Mutating a minibinder against an acyl-CoA thioesterase

The target is an acyl-CoA thioesterase from Acidobacteriota.

Target sequence: MNGMTGTAVNAVGGEVPASEIEVEVRYKETDQMGVVHHSNYLVWFELARTHHCRVAGMAYRKIEDEGYWLMVTGVQLKYRGGARYGDRVRVVCWLDRLKSRAMSFGYRVEVDERVLVEGRTDHVWVDKASGNHCRMPEVVVPIFRSMEGQKQA

Starting binder sequence: MVRLRLLEDGTVEIAMPPKPGVKQVIIVDKELLSPEMIRSIVENGFVNMSEENKQIVLDFIFSQ

The two are predicted to dock like this:
């Protein structure tokens, strides 16, 4: 809960905790027209997702130390505009859907209160030793459930 | 294989399930994006999209 600075609406219409990071667009992240290359949004999503997990009480390194990966299996981007060199970008992140073997994160990229990109990443749990898909490790369940935002205990 | 769809809100969905197993979907709103931005997204937004498929996508978007 510490570091969650707002809320978002998830895929089923529920209100969930959200976090934010701020990113300053660097010149090398833009094309010749000064517009941010789309691949940099994926990097920003990773930073925002890592931050979201951290503020919920889960260091991503701890997942790997326990023998697991949370692997990306899908990416969706909806472009409404593009960030430009010099923009101060807010990336809002939330848990969009949680299942026993999978989850999705949602993202919103904003500059000056304008929404430029909406995003979603889909993930599955993988056991590092076997390389196989697996259920969410029990040790992280309470943390990811806290990201669902339903009824504070 | 690229899948193209005009959605009900006028946006264009471009879906490519890349091998091995990462699904990538990009949705462009041509009413809000400049032609140059749309070209950049199509040229750089997908892993391993062929030049032929890039042109098919651009033709679809700009013909709608």
């Amino acid at each position: 809960m510490n570091g969650m600075t707002g809320t978002a609406v998830n895929a089923v219409g529920g209100e969930v905790p959200a976090s934010e990071i701020e990113v300053e667009v660097r010149y090398k992240e833009t094309d010749q027209m000064g517009v941010v290359h789309h691949s940099n949004y994926l990097v920003w999503f990773e930073l925002a997702r890592t931050h979201h997990c951290r503020v919920a009480g889960m260091a991503y390194r701890k997942i790997e130390d326990e023998g697991y990966w949370l692997m990306v299996t899908g990416v969706q981007l909806k472009y409404r505009g593009g960030a430009r060199y010099g923009d101060r970008v807010r990336v809002v992140c939330w848990l969009d859907r949680l299942k026993s073997r999978a989850m999705s994160f949602g993202y919103r990229v904003e500059v000056d209160e304008r929404v430029l990109v909406e995003g979603r990443t889909d993930h599955v749990w993988v056991d590092k030793a076997s390389g196989n898909h697996c259920r969410m490790p029990e040790v992280v369940v309470p943390i990811f459930r806290s990201m669902e935002g339903q009824k504070q205990a | 294989m690229v899948r193209l769809r005009l959605l009900e809100d006028g946006t264009v969905e471009i879906a490519m399930p890349p091998k091995p197993g990462v699904k990538q979907v990009i949705i462009v709103d041509k009413e809000l994006l400049s032609p140059e931005m749309i070209r950049s997204i199509v040229e750089n937004g997908f892993v391993n999209m062929s030049e032929e498929n890039k042109q098919i996508v651009l033709d679809f978007i700009f013909s709608q």

All structures and outcomes here come from computed predictions, and no affinity has been measured.

The binder's Ile26 lies in a strand against target Tyr79, and its Glu36 lies in the first helix against target Met33. Is the I26L+E36D variant predicted to hold the target more tightly than the starting design? Seemingly not; its grip stays similar, and the starting design remains the current lead. Leu26 meets target His38 and Leu77 instead of Tyr79, while Asp36 still reaches Met33. Both mutations preserve the side chain's character, which may explain the tolerance.

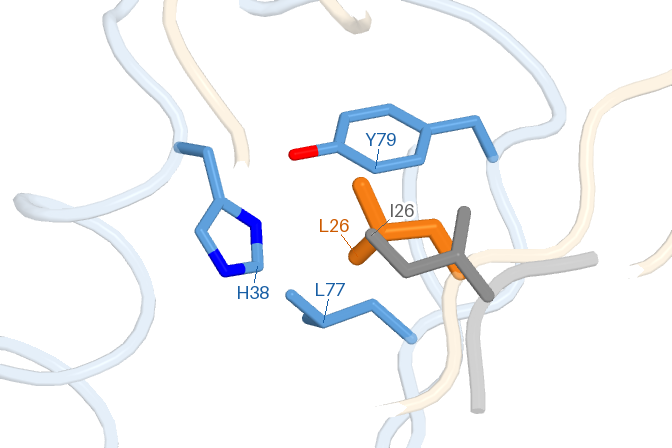
I26L near target His38, Leu77 and Tyr79, with the old side chain gray, the new one orange and the target's residues blue. Each close-up shows one of several predicted models, with close polar atoms joined by dashes; the discussion ignores those that don't recur across predictions.

Binder Lys23 forms backbone hydrogen bonds with Thr73 and Val75 in a target strand. Would the K23S variant be expected to bind better or worse than the current lead? Better, and K23S is carried forward. Serine keeps the same backbone bonds, so the contacts do not explain the gain. Possibly a long, positive side chain is a burden here.

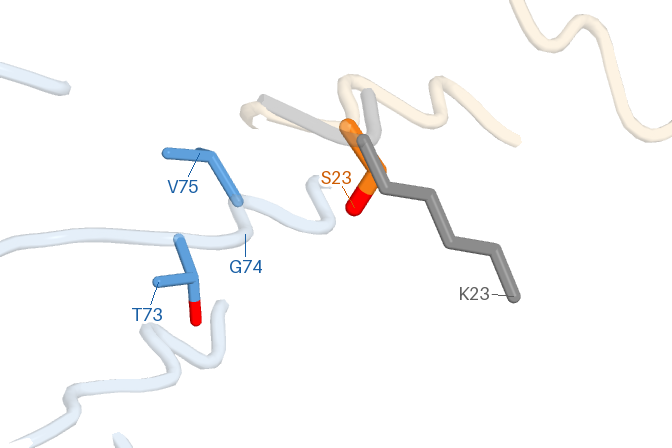
K23S beside target Thr73, Gly74 and Val75.

In the binder's first helix, Gly45 only grazes target His38, while Gln55 in the second helix has no lasting contact with the target. Following G45A+Q55K, how does predicted binding compare with the current lead? It is far better, and both mutations are carried forward. Ala45 rests against His38, binder Asn44 gains contact with target His37, and Lys55 makes no regular contact. Alanine may fill a small gap and steady the helix, although its contribution cannot be separated from that of Lys55.

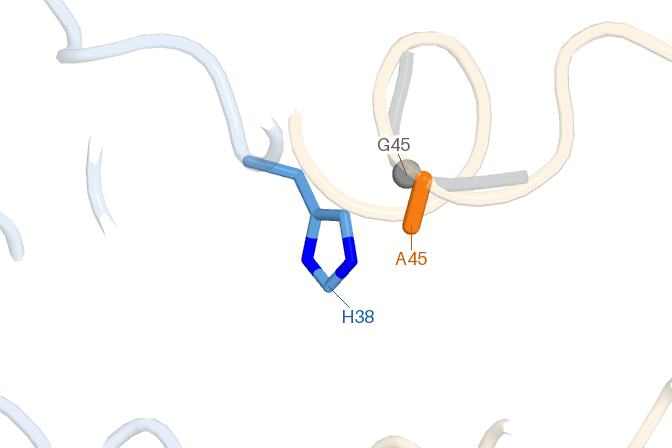
G45A next to target His38.

Binder Leu32 leans on target Arg80 from a loop, and binder Asn44 sits against target His37 and hydrogen-bonds to it. Suppose someone claims that L32E+N44H is a better binder than the current lead. Does the prediction agree? No, it binds worse in the model. Glu32 forms a salt bridge with Arg80 and His44 keeps the His37 interactions, but binder Ile27 loses touch with target Gln76. The salt bridge may not repay the loss of leucine's nonpolar surface, or histidine may fit less well.

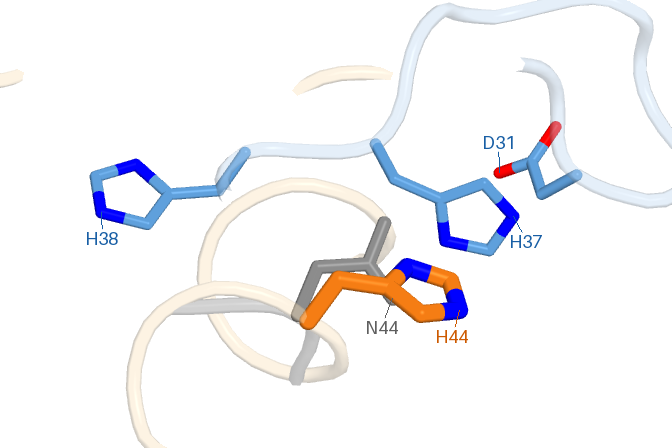
N44H with target Asp31, His37 and His38.

The binder's loop residue Leu33 nestles against target Tyr79 and Gly81, and its Glu36 touches target Met33. Does predicted binding survive L33I+E36A intact? No, it weakens greatly. Ile33 contacts Arg80 and Gly81 but leaves Tyr79, and Ala36 no longer holds on to Met33. Isoleucine branches closer to the backbone and alanine is short, so either could spoil the fit.

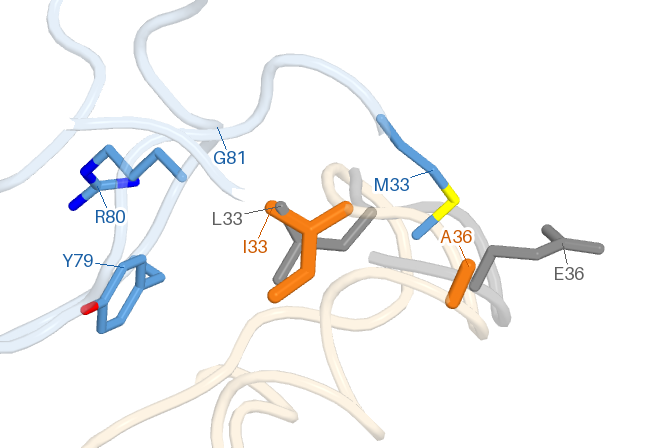
L33I+E36A among target Met33, Tyr79, Arg80 and Gly81.

Val28, in the binder's strand, just brushes target Tyr79, while binder Asn44 hydrogen-bonds to target His37. Does V28L+N44W leave modelled binding better or worse than in the current lead? Far worse. No reliable bound arrangement emerges, so the new contacts are unknown. Tryptophan may be too bulky for asparagine's polar site, but leucine could also disturb the strand.

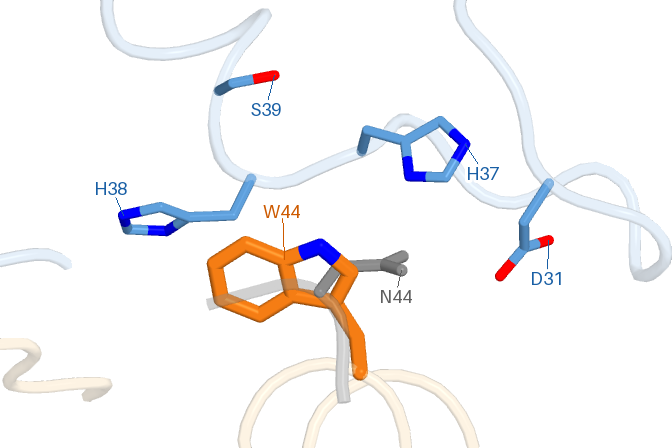
N44W laid onto the earlier design's pose, near target Asp31, His37, His38 and Ser39.

Binder Ser23 pairs through its backbone with target Thr73 and Val75, and binder Leu33 touches target Tyr79 and Gly81. Is the S23G+L33I variant predicted to grip more tightly? Seemingly not; its grip loosens sharply, and it cannot be placed on the target with confidence. Glycine may make the strand too flexible. L33I has now appeared in two much weaker variants, which casts suspicion on it without isolating its effect.

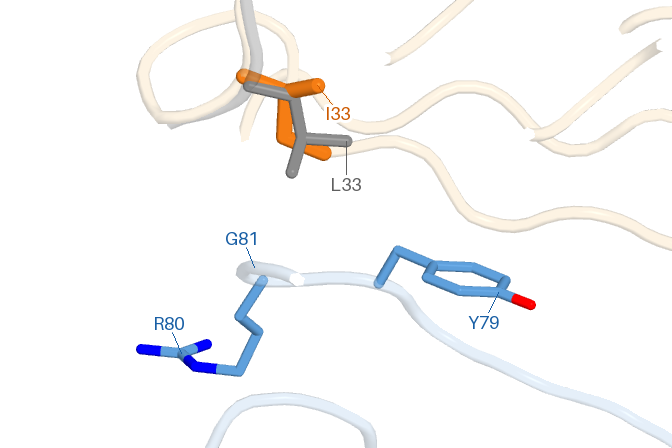
L33I laid onto the earlier design's pose, near target Tyr79, Arg80 and Gly81.

From a binder loop, Asp9 forms a salt bridge with target Lys78. Would the D9N variant be expected to bind better or worse than the current lead? Worse. Asn9 has no persistent contact with the target. Asparagine is about the size of aspartate but neutral, so the negative charge is probably what matters.

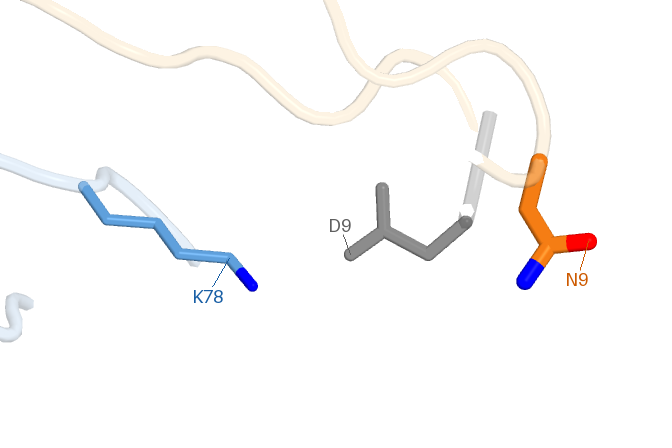
D9N near target Lys78.

Ile61, in the binder's second helix, makes no regular contact with the target. Following I61L, how does modelled binding compare with the current lead? It is worse. Leu61 also stays clear of the target, and binder Asp29 even gains a backbone hydrogen bond with target Tyr79. These contacts do not account for the loss; a change in the binder's internal packing is one possibility.

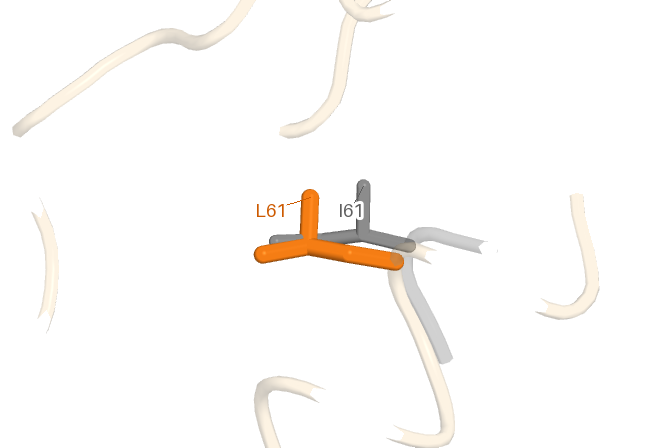
I61L, with no target residue close enough to be drawn.

The binder's strand residue Ile27 lies against target Gln76 and Lys78, while its backbone hydrogen-bonds to target Leu77 and Tyr79. If I27R is claimed to be a better binder than the current lead, does the prediction agree? It disagrees; the variant comes out worse. Arg27 keeps the backbone bonds and the Lys78 contact, but trades snug contact with Gln76 for a hydrogen bond. Isoleucine favors strands and can cover the nonpolar parts of these polar side chains, a job arginine probably does less well.

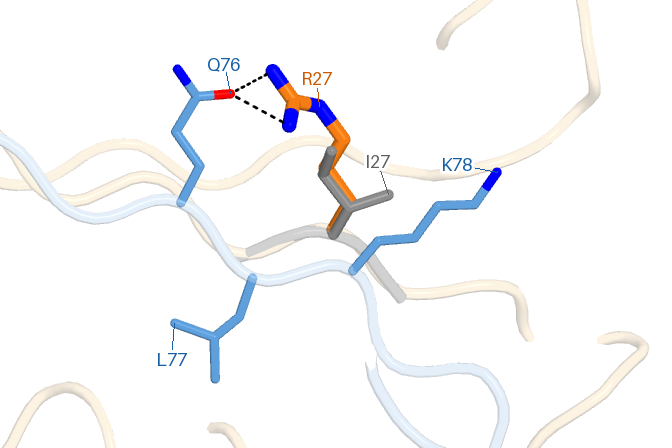
I27R beside target Gln76, Leu77 and Lys78.

Val22, in a binder loop, skims target Val72, Thr73 and Gly74, and binder Leu32 rests on target Arg80. Does predicted binding come through V22I+L32P intact? No, it falls steeply, and the model finds no trustworthy way to dock the variant. Proline restricts the backbone and removes a hydrogen-bond donor, making it the likelier cause, though neither mutation is tested alone.

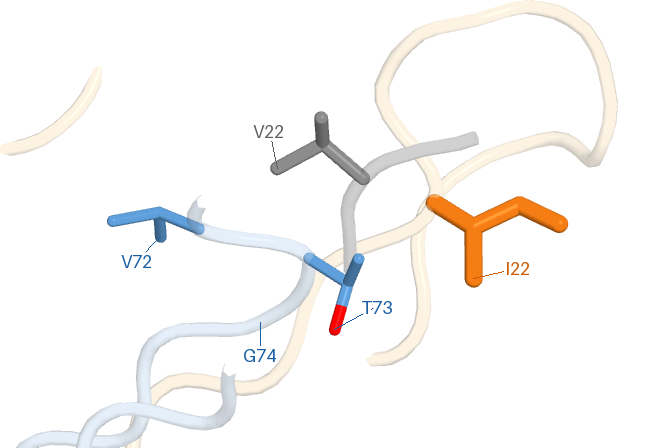
V22I laid onto the earlier design's pose, near target Val72, Thr73 and Gly74.

Binder Ala45 sits against target His38. Does A45L leave expected binding better or worse than in the current lead? Far worse. Leu45 still touches His38, but the surroundings shift: binder Ile26 moves from target His38 to Leu77, and binder Met37 from target Gly81 to Gly82. There seems to be room for a methyl group here, whereas leucine may push the helix out of place.

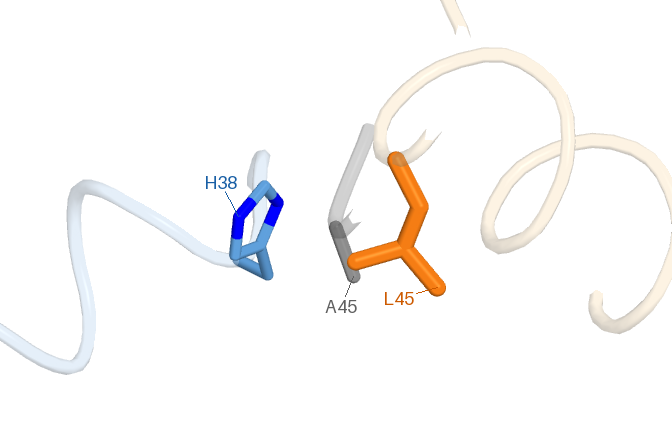
A45L against target His38.

The backbone of binder Ser23 bonds to target Thr73 and Val75, and binder Leu33 fits against target Tyr79 and Gly81. Does the S23R+L33F variant hold on more tightly in the model? Seemingly not; its grip is much looser. Arg23 keeps the backbone bonds and forms a salt bridge with target Asp122, but also approaches the like-charged target Arg120. Phe33 adds contact with target Arg80, while binder Met37 loses target Gly81. Repulsion would fit the earlier gain from removing lysine at position 23, but crowding by phenylalanine is also plausible.

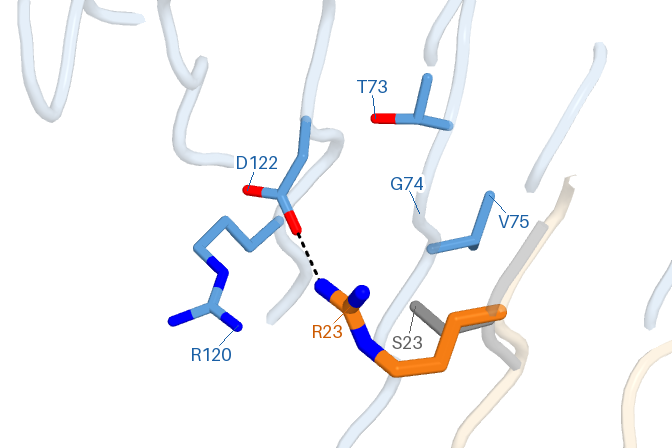
S23R with target Thr73, Gly74, Val75, Arg120 and Asp122.

Binder Asp9 makes its salt bridge with target Lys78, and binder Val22 lightly touches target Val72, Thr73 and Gly74. Would D9Q+V22M be predicted to bind better or worse than the current lead? Worse. Gln9 loses the salt bridge, although Met22 settles against Thr73 and binder Gln24 gains a hydrogen bond to target His38. Given the D9N result, the missing charge could be enough to explain the decline.

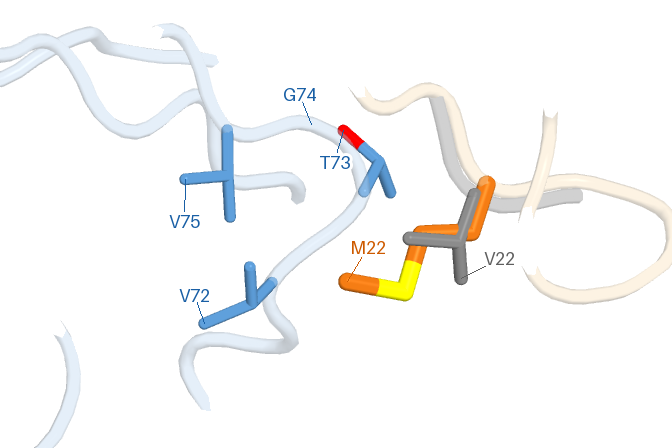
V22M near target Val72, Thr73, Gly74 and Val75.

The binder's loop residues Gly21 and Val22 both graze target Thr73, with Val22 also close to target Val72 and Gly74. Following G21Y+V22D, how does computed binding compare with the current lead? It is far worse. Tyr21 only brushes target Met71 and Thr73, and Asp22 makes similarly faint contact with Val72 and Thr73. The contacts say little, but the loop may need glycine's flexibility or may suffer from a charge with no partner.

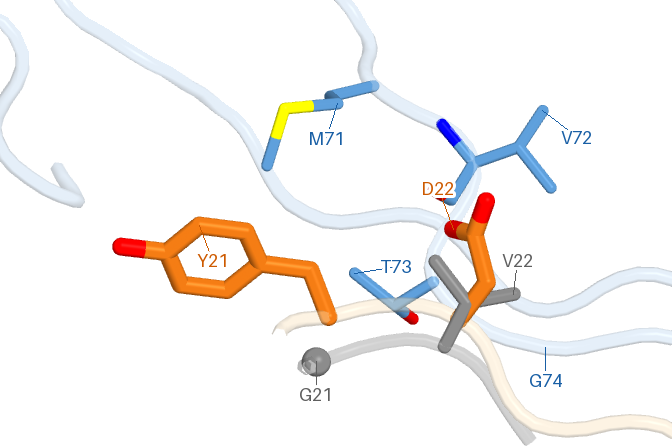
G21Y+V22D alongside target Met71, Val72, Thr73 and Gly74.

Binder Val22 has only light contact with target Val72, Thr73 and Gly74, while Ile41 in the binder's first helix presses on target Tyr79. Does the prediction support a claim that V22Y+I41R is a better binder than the current lead? No, it binds far worse in the model. Tyr22 lies against target Val72, Thr73 and Val75, and Arg41 keeps touching Tyr79 while hydrogen-bonding to the backbone of target Gly81. Placing a charge in a nonpolar contact may cost more than these additions return, though tyrosine's bulk could share the blame.

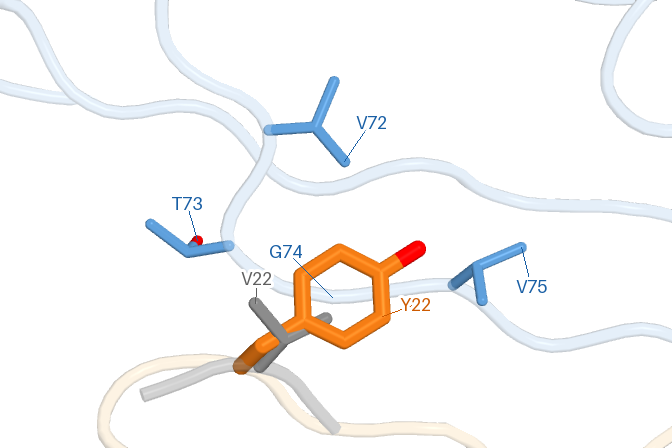
V22Y beside target Val72, Thr73, Gly74 and Val75.

Binder Ile27 covers target Gln76 and Lys78 and pairs through its backbone with target Leu77 and Tyr79. Does modelled binding survive I27E intact? No, it weakens greatly. Glu27 retains the backbone bonds and touches Lys78, but forms no salt bridge with it and loses Gln76. Since both charges fare worse than isoleucine, this position probably needs a nonpolar, strand-favoring side chain.

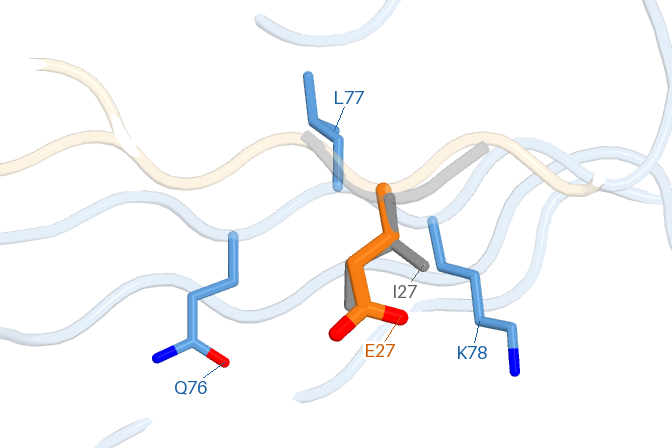
I27E beside target Gln76, Leu77 and Lys78.

Binder Val22 sits at the fringe of target Val72, Thr73 and Gly74. Does V22M alone leave predicted binding better or worse than in the current lead? Neither; it looks about equal, and the current lead stands. Met22 makes firmer contact with Thr73 to no clear benefit. This points to D9Q as the cause of the decline in D9Q+V22M.

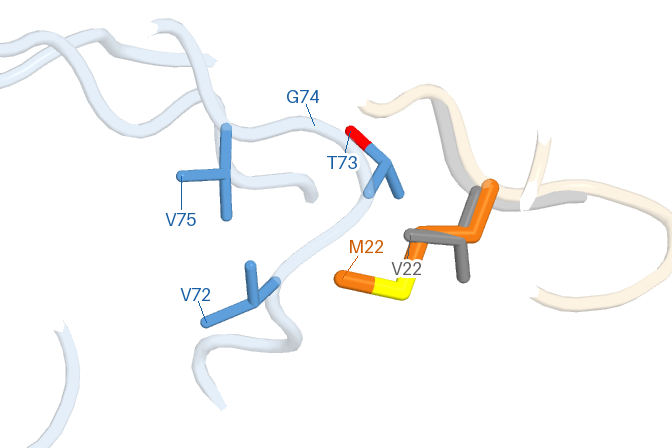
V22M on its own, near target Val72, Thr73, Gly74 and Val75.

The best design overall carries K23S+G45A+Q55K. It is predicted to bind far better than the starting design, with a confidently modelled interface.

Final binder sequence: MVRLRLLEDGTVEIAMPPKPGVSQVIIVDKELLSPEMIRSIVENAFVNMSEENKKIVLDFIFSQ

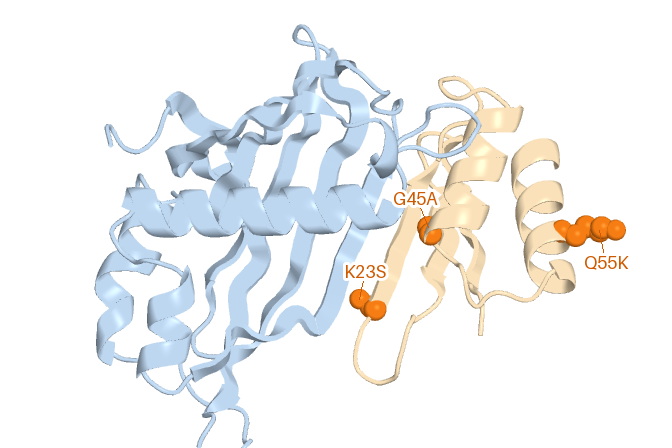
The whole final complex, with the target pale blue, the binder pale orange and the side chains that differ from the start as orange spheres.

The predictions favor a binder that lays a strand along target Thr73 to Tyr79, using the backbone of binder positions 23, 25 and 27. Small, polar serine does better than lysine at 23, and isoleucine does better than either charge at 27. Target Lys78 calls for an acidic partner at binder position 9, where neutral amides fall short.

Around target Tyr79, Arg80 and Gly81, the favored binder residues are nonpolar: Ile26, Leu32, Leu33 and Ile41. The binder's first helix completes the interface, with Glu36 on target Met33, Met37 on target Val35 and Gly81, Ser40 hydrogen-bonding to target Asp31, Asn44 to target His37, and a small Ala45 on target His38. Support for the choices at 32, 33, 41 and 44 comes only from paired mutations, so it is less certain.

The predictions tolerate methionine at binder position 22 and the conservative I26L+E36D pair. They argue against bulk at 45, a charge at 27, loss of the charge at 9, and assuming that a residue away from the interface, such as Ile61, is free to change. They also caution against giving up a nonpolar fit merely to gain a salt bridge or hydrogen bond.